A single phenylalanine lies among the valines of this site on uS5, a protein of the bacterial small ribosomal subunit. Around it, strands and helices form a greasy patch bordered by charged side chains. The binder is an 80-residue miniprotein that lays its first helix across the patch and its first strand alongside a target strand.

Target sequence: MPLAEEKMFDERVVYVNRVARVVKGGRRFRFQALVVLGDHKGKVGVGVSKGADVAAAVTKATSVAKKHLVKLPLYKGTLTHDVEGKVGGARILILPASPGTGLIAGGVVRTVLEVSGIENALSKSLGSSNRINTAYATLAALSSMKASHEWTTSTRSSSANKKPKEKEAD

Starting design: SLREKRFKLLESVVEEWGDDFLEMRPINKTIYRLTFNRPFNEEELKILRRFFSEQGLVSIKERVDDDGYQYIDFREKNLQ

All structures and outcomes here come from computational prediction, and real binding may differ.

Problem: What does E4M, near the start of the binder's first helix, do?

Solution: Predicted affinity rises. Glutamate has no steady partner, whereas methionine rests against the target's Ala55, plausibly extending the hydrophobic interface. The gain comes despite lost contacts elsewhere, including binder Arg3's hydrogen bond to target Thr59. This mutant becomes the running best.

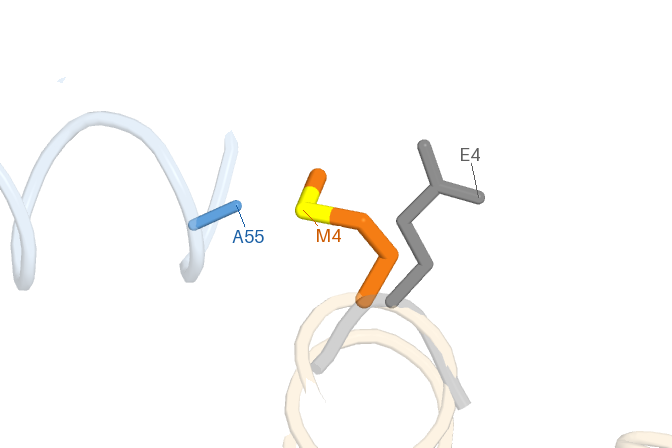
E4M beside target Ala55, with the old side chain gray, the new one orange and the target's residues blue. In every panel, a dashed line is a polar contact in that particular model; a bond that most other predictions lack is treated as absent in the text.

Problem: How does E11Y, further along that helix, compare with the running best?

Solution: Predicted affinity falls sharply. The binder's Glu11 lies against target Phe31 and Val54 and hydrogen-bonds to the Val54 backbone, despite the like charge of nearby Asp53. With tyrosine, the binder cannot be reliably placed. A bulky ring may be unable to reproduce that bond.

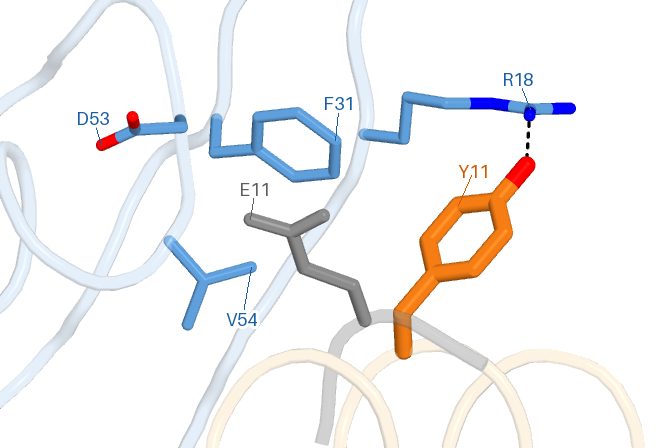
E11Y with target Arg18, Phe31, Asp53 and Val54.

Problem: What happens when F7W, L10F and V14L enlarge the helix's hydrophobic face?

Solution: The mutant is a much poorer predicted binder, with no dependable docking. In the running best, Phe7 covers target Val54, Ala55 and Val58, Leu10 meets Val13, Val16 and Val54, and the binder's Val14 touches Val16. Crowding is a reasonable guess, though no single edit can be blamed.

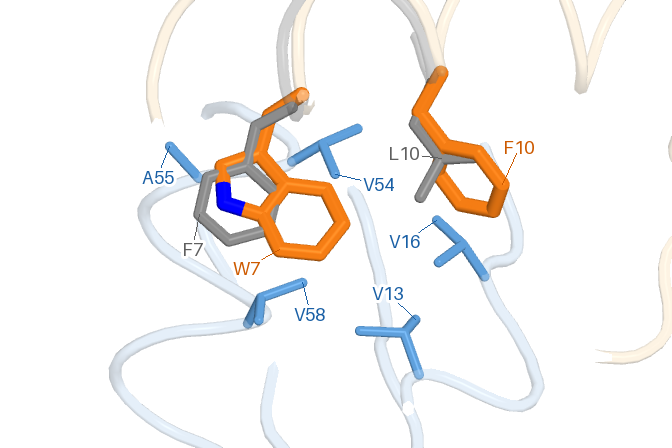
F7W and L10F with target Val13, Val16, Val54, Ala55 and Val58.

Problem: What comes of combining E11A in the helix with L22K and E23D in the first strand?

Solution: The set is expected to reduce affinity greatly, and the binding mode becomes uncertain. Alanine cannot make binder Glu11's hydrogen bond. Binder Glu23 forms a salt bridge with target Arg12 and a hydrogen bond with Thr111, which aspartate may be too short to keep. Lysine replaces a leucine that only grazes the target, putting positive charge near its Arg131.

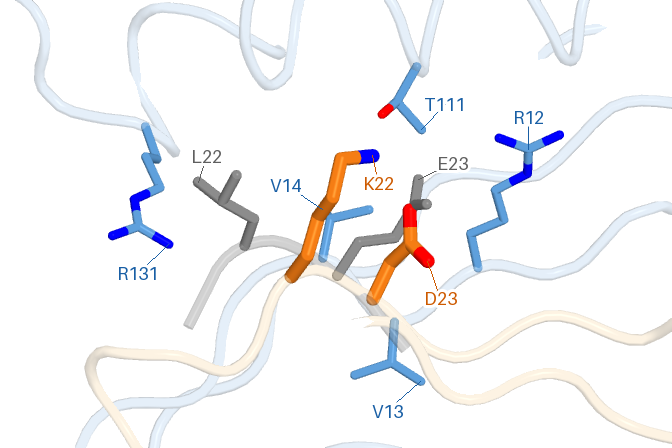
E23D and L22K with target Arg12, Val13, Val14, Thr111 and Arg131.

Problem: How does the binder fare with F7L, F21L and P26K, spread over helix, loop and strand?

Solution: Predicted affinity drops steeply, and no clear placement emerges. Before the edits, Phe7 covers the target's Val54, Ala55 and Val58, Phe21 bonds through its backbone to target Arg131, and Pro26 brushes the target's Asp10 and Glu11. Removing two rings and a rigid proline could alter both packing and backbone shape, but the effects cannot be separated.

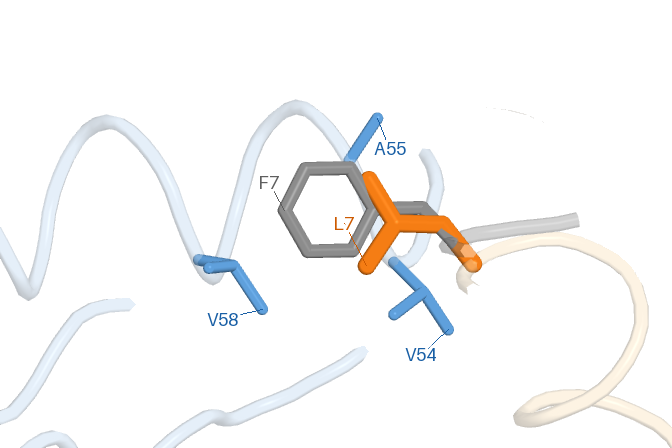
F7L with target Val54, Ala55 and Val58.

Problem: What does L22E do by itself at the start of the binder's first strand?

Solution: It makes a far poorer predicted binder. Leucine only skims target Val13, Val14 and Arg131, while glutamate gains a salt bridge with Arg131. The contacts do not explain the loss, and a new charge pair clearly need not improve a design.

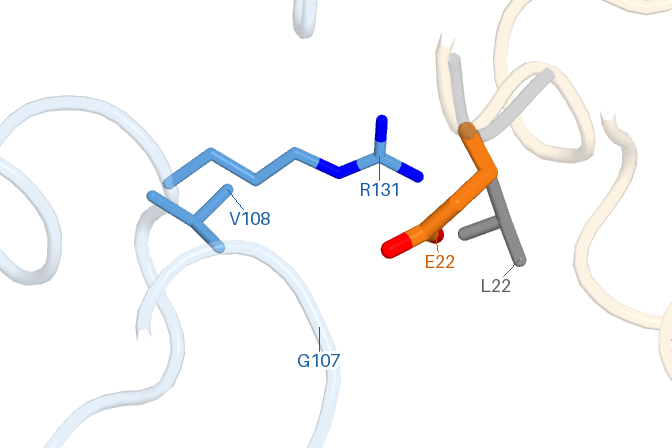
L22E with target Gly107, Val108 and Arg131.

Problem: What is the joint effect of E15H, F21Y and R25Q?

Solution: Predicted affinity falls a long way, leaving the binder's position unresolved. Histidine is a weak substitute for Glu15 in its salt bridge with target Arg18. Tyrosine adds a hydroxyl to the loop residue whose backbone bonds to target Arg131, and glutamine replaces an arginine lying against target Arg12. Any of these could contribute.

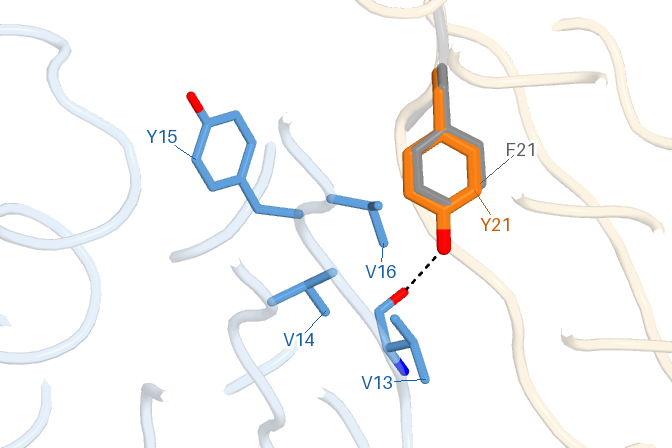
F21Y with target Val13, Val14, Tyr15 and Val16.

Problem: What if E11K reverses a charge on the binder's helix?

Solution: A large reduction in affinity is expected. Lysine might seem a natural partner for target Asp53, yet the mutant has no trustworthy docked structure. Like the tyrosine result, this suggests that glutamate's fit against Phe31 and its bond to the Val54 backbone outweigh the nearby repulsion.

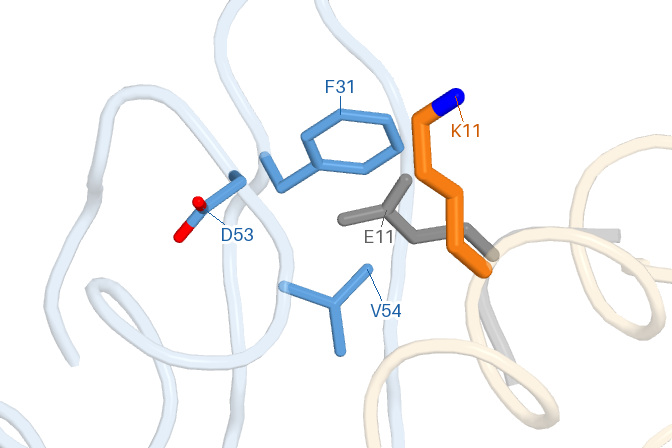
E11K with target Phe31, Asp53 and Val54.

Problem: Where do E23Y and I27V in the first strand, plus K29D in the following loop, leave the design?

Solution: They leave it a much poorer predicted binder. Tyrosine settles against the target's Arg12 and Val14 but gives up the salt bridge to Arg12 and the hydrogen bond to Thr111. Binder positions 27 and 29 have no steady target contact before or after. The lost polar bonds are the visible suspect, although that edit is not tested alone.

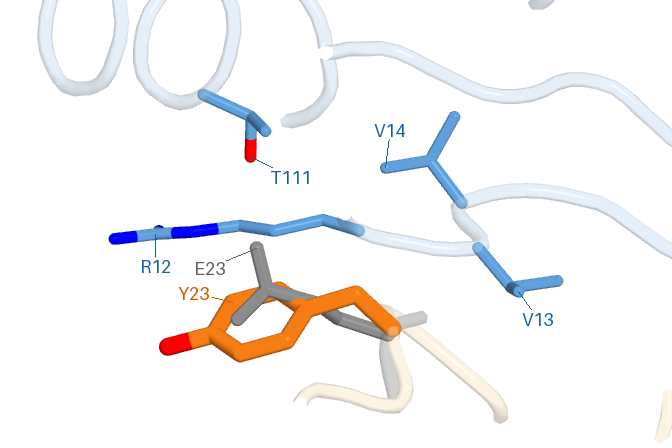
E23Y with target Arg12, Val13, Val14 and Thr111.

Problem: What follows from R25D, a charge reversal in the binder's first strand?

Solution: Predicted affinity plunges, and the binder cannot be docked with confidence. Arg25 lies against target Arg12 despite their shared charge. Arginines can stack their flat ends, so a short aspartate may lose useful contact. It is also less suited to a strand.

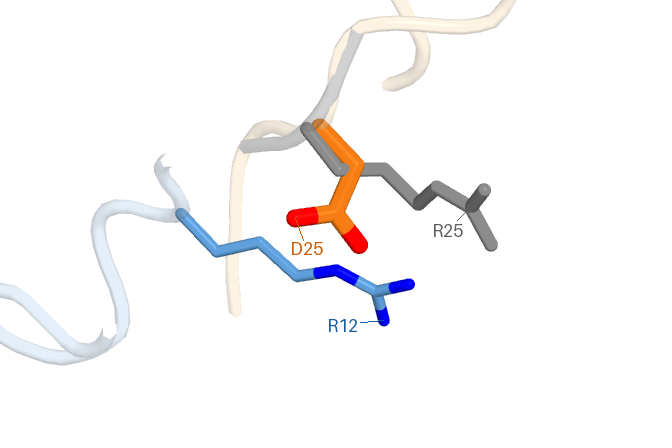
R25D laid onto the earlier design's pose, beside target Arg12.

Problem: How does the first helix respond to F7S?

Solution: This mutant is a far poorer predicted binder, with no settled binding mode. Phenylalanine covers target Val54, Ala55 and Val58, and a small, polar serine probably leaves that hydrophobic surface bare.

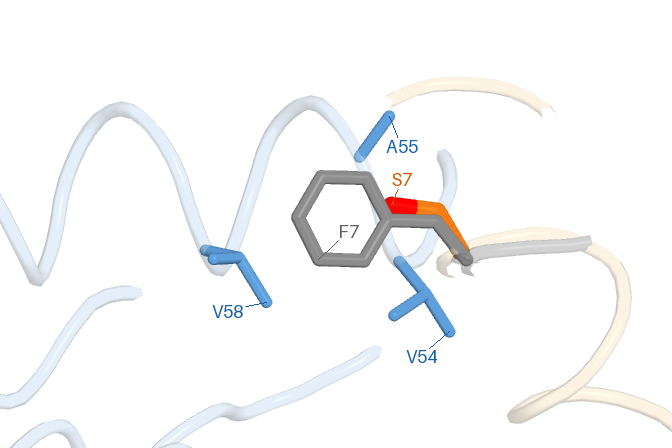
F7S with target Val54, Ala55 and Val58.

Problem: What do E15D, F21M and R25A do together?

Solution: They are expected to reduce affinity severely, even though much of the interface survives. Aspartate keeps the salt bridge to target Arg18, methionine keeps the backbone bond to Arg131 and adds contact with Tyr15, and alanine still touches Arg12. Binder Leu10 loses target Val16, but the contacts hardly account for so large a drop.

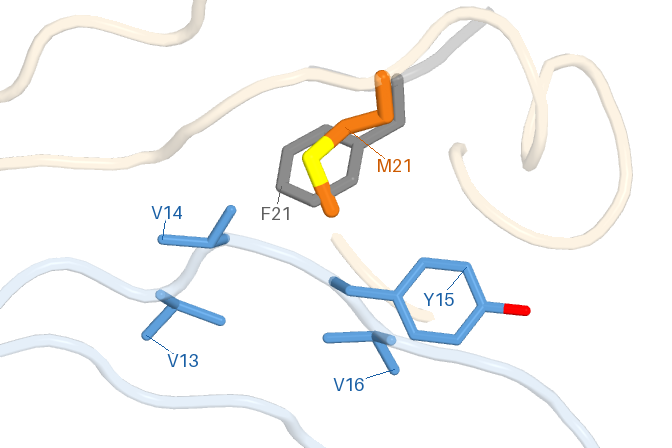
F21M with target Val13, Val14, Tyr15 and Val16.

Problem: What happens when F7L is joined by R3D in the helix and K29R in a loop?

Solution: Predicted affinity falls, though less drastically. Leucine keeps target Ala55 and Val58 but misses Val54, and binder Glu11 loses its bond to the Val54 backbone. Position 3 has no steady target contact either way. Arg29 gains a salt bridge with target Glu5 and binder Glu23 packs against Arg12, but the set is still a net loss.

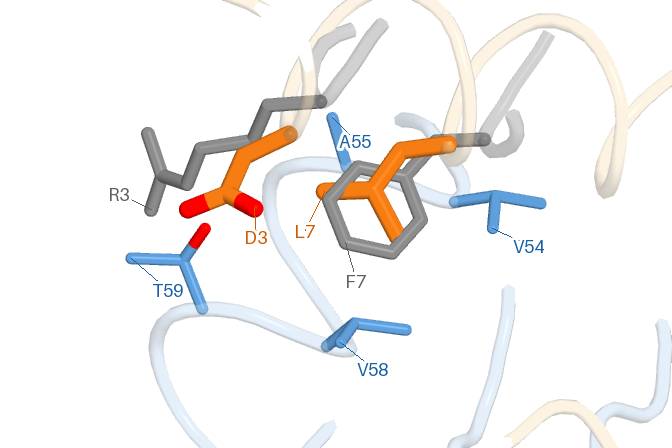
F7L and R3D with target Val54, Ala55, Val58 and Thr59.

Problem: What happens when F7L is joined by D67E in a later loop and Y69K in the fourth strand?

Solution: The combination is expected to enhance affinity greatly. Leucine again touches target Ala55 and Val58, while positions 67 and 69 have no steady target contact before or after. Elsewhere, binder Arg3 regains its hydrogen bond to Thr59, binder Arg3 and Arg6 form salt bridges with the target's Glu11, and binder Leu10 loses Val16.

The helix may be seated more favorably, but F7L also appears in mutants that lose ground, so the credit belongs to the set. All three edits join E4M in the new running best.

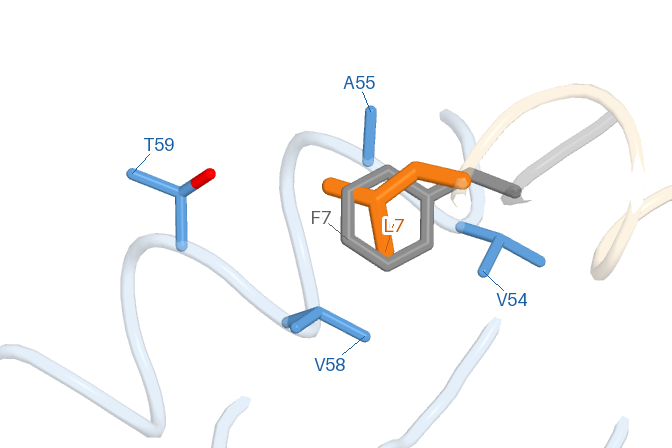
F7L with target Val54, Ala55, Val58 and Thr59.

Problem: What does P26G do in the first strand of this running best?

Solution: Predicted affinity is essentially unchanged. Proline rests on target Asp10, whereas glycine only brushes the target's Glu11. The proline's contact seems to add little, and the edit is not kept.

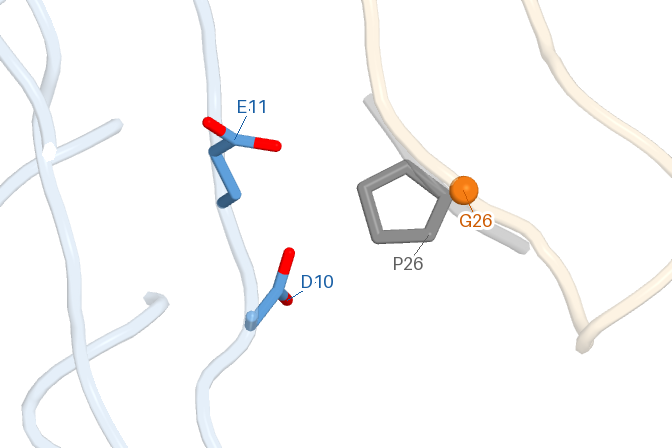
P26G with the target's Asp10 and Glu11.

Problem: What about K29R on its own?

Solution: The mutant is about as good a predicted binder as the running best, which stays in place. Lysine touches target Met8, while arginine finds no steady partner, suggesting that this peripheral contact is dispensable.

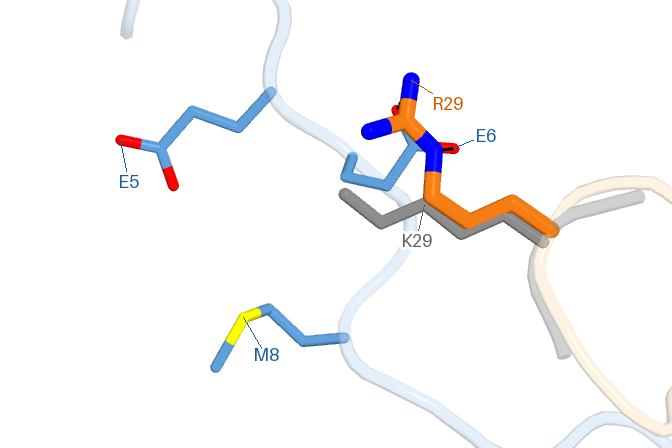
K29R with target Glu5, Glu6 and Met8.

Problem: How do L7S, E23Y and R25W change the picture?

Solution: Predicted affinity falls heavily, and the docking becomes unreliable. Serine removes the hydrophobic cover over target Ala55 and Val58. Tyrosine replaces the glutamate that bonds to target Arg12 and Thr111, and tryptophan puts a bulky ring where arginine lay against Arg12. The first two echo earlier losses, though their shares here are unknown.

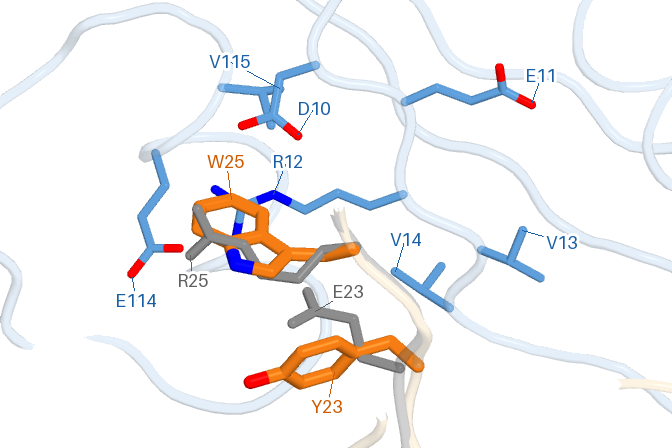
E23Y and R25W laid onto the earlier design's pose, with target residues including Arg12, Val13, Val14 and Glu114.

Problem: What results from L7F, E11M and E15H, all in the first helix?

Solution: The result is a much poorer predicted binder that cannot be placed with any certainty. Phenylalanine returns over target Ala55 and Val58, where earlier designs accommodate it. Methionine cannot mimic glutamate's bond to the Val54 backbone, and histidine likely weakens the pairing with Arg18. Those polar losses are plausible causes, but neither is isolated.

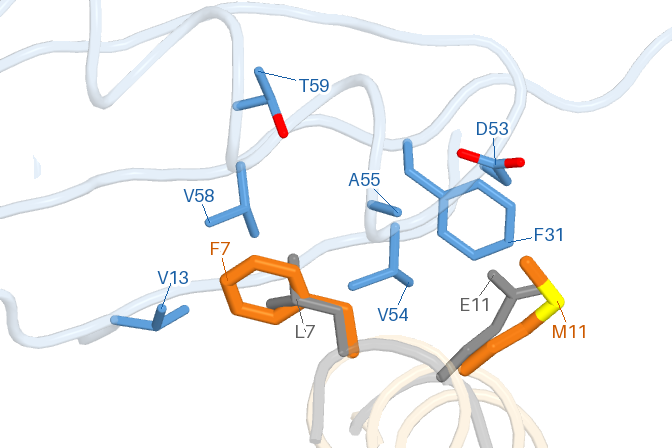
E11M and L7F with target residues including Phe31, Asp53, Val54, Ala55 and Val58.

The best design overall carries E4M, F7L, D67E and Y69K. Its predicted affinity is far above that of the start, and its interface is modelled with confidence.

Final design: SLRMKRLKLLESVVEEWGDDFLEMRPINKTIYRLTFNRPFNEEELKILRRFFSEQGLVSIKERVDDEGKQYIDFREKNLQ

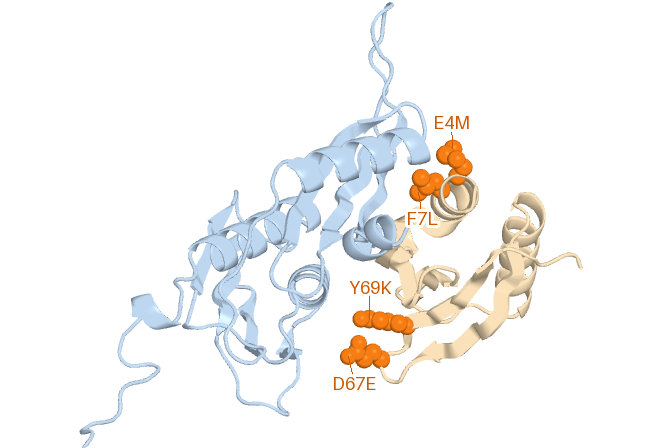
The whole final complex, with the target pale blue, the binder pale orange and side chains that differ from the start as orange spheres.

For this target, the predictions favor a helix with a hydrophobic face of moderate size. Met4 and Leu7 cover target Ala55 and Val58, while binder Leu10 and Val14 meet target Val13, Val16, Val54 and Phe31. Glutamate is favored at binder position 11, where it bonds to the Val54 backbone, as every mutant replacing it fares much worse. Around that core, binder Arg3 and Arg6 pair with the target's Glu11, and binder Glu15 pairs with Arg18.

Along the target's strand, the favored arrangement has binder Met24 bonding backbone to backbone with Val13, Glu23 reaching Arg12 and Thr111, and Arg25 lying against Arg12. Phe21 anchors the preceding loop at target Val13 and Arg131. Binder positions 26 and 29 look more forgiving.

The predictions argue against serine at position 7, enlarging the helix's hydrophobic residues all at once, and choosing edits by charge alone. E11K, L22E and R25D each offer a nearby target residue an opposite charge, and each is expected to reduce affinity greatly.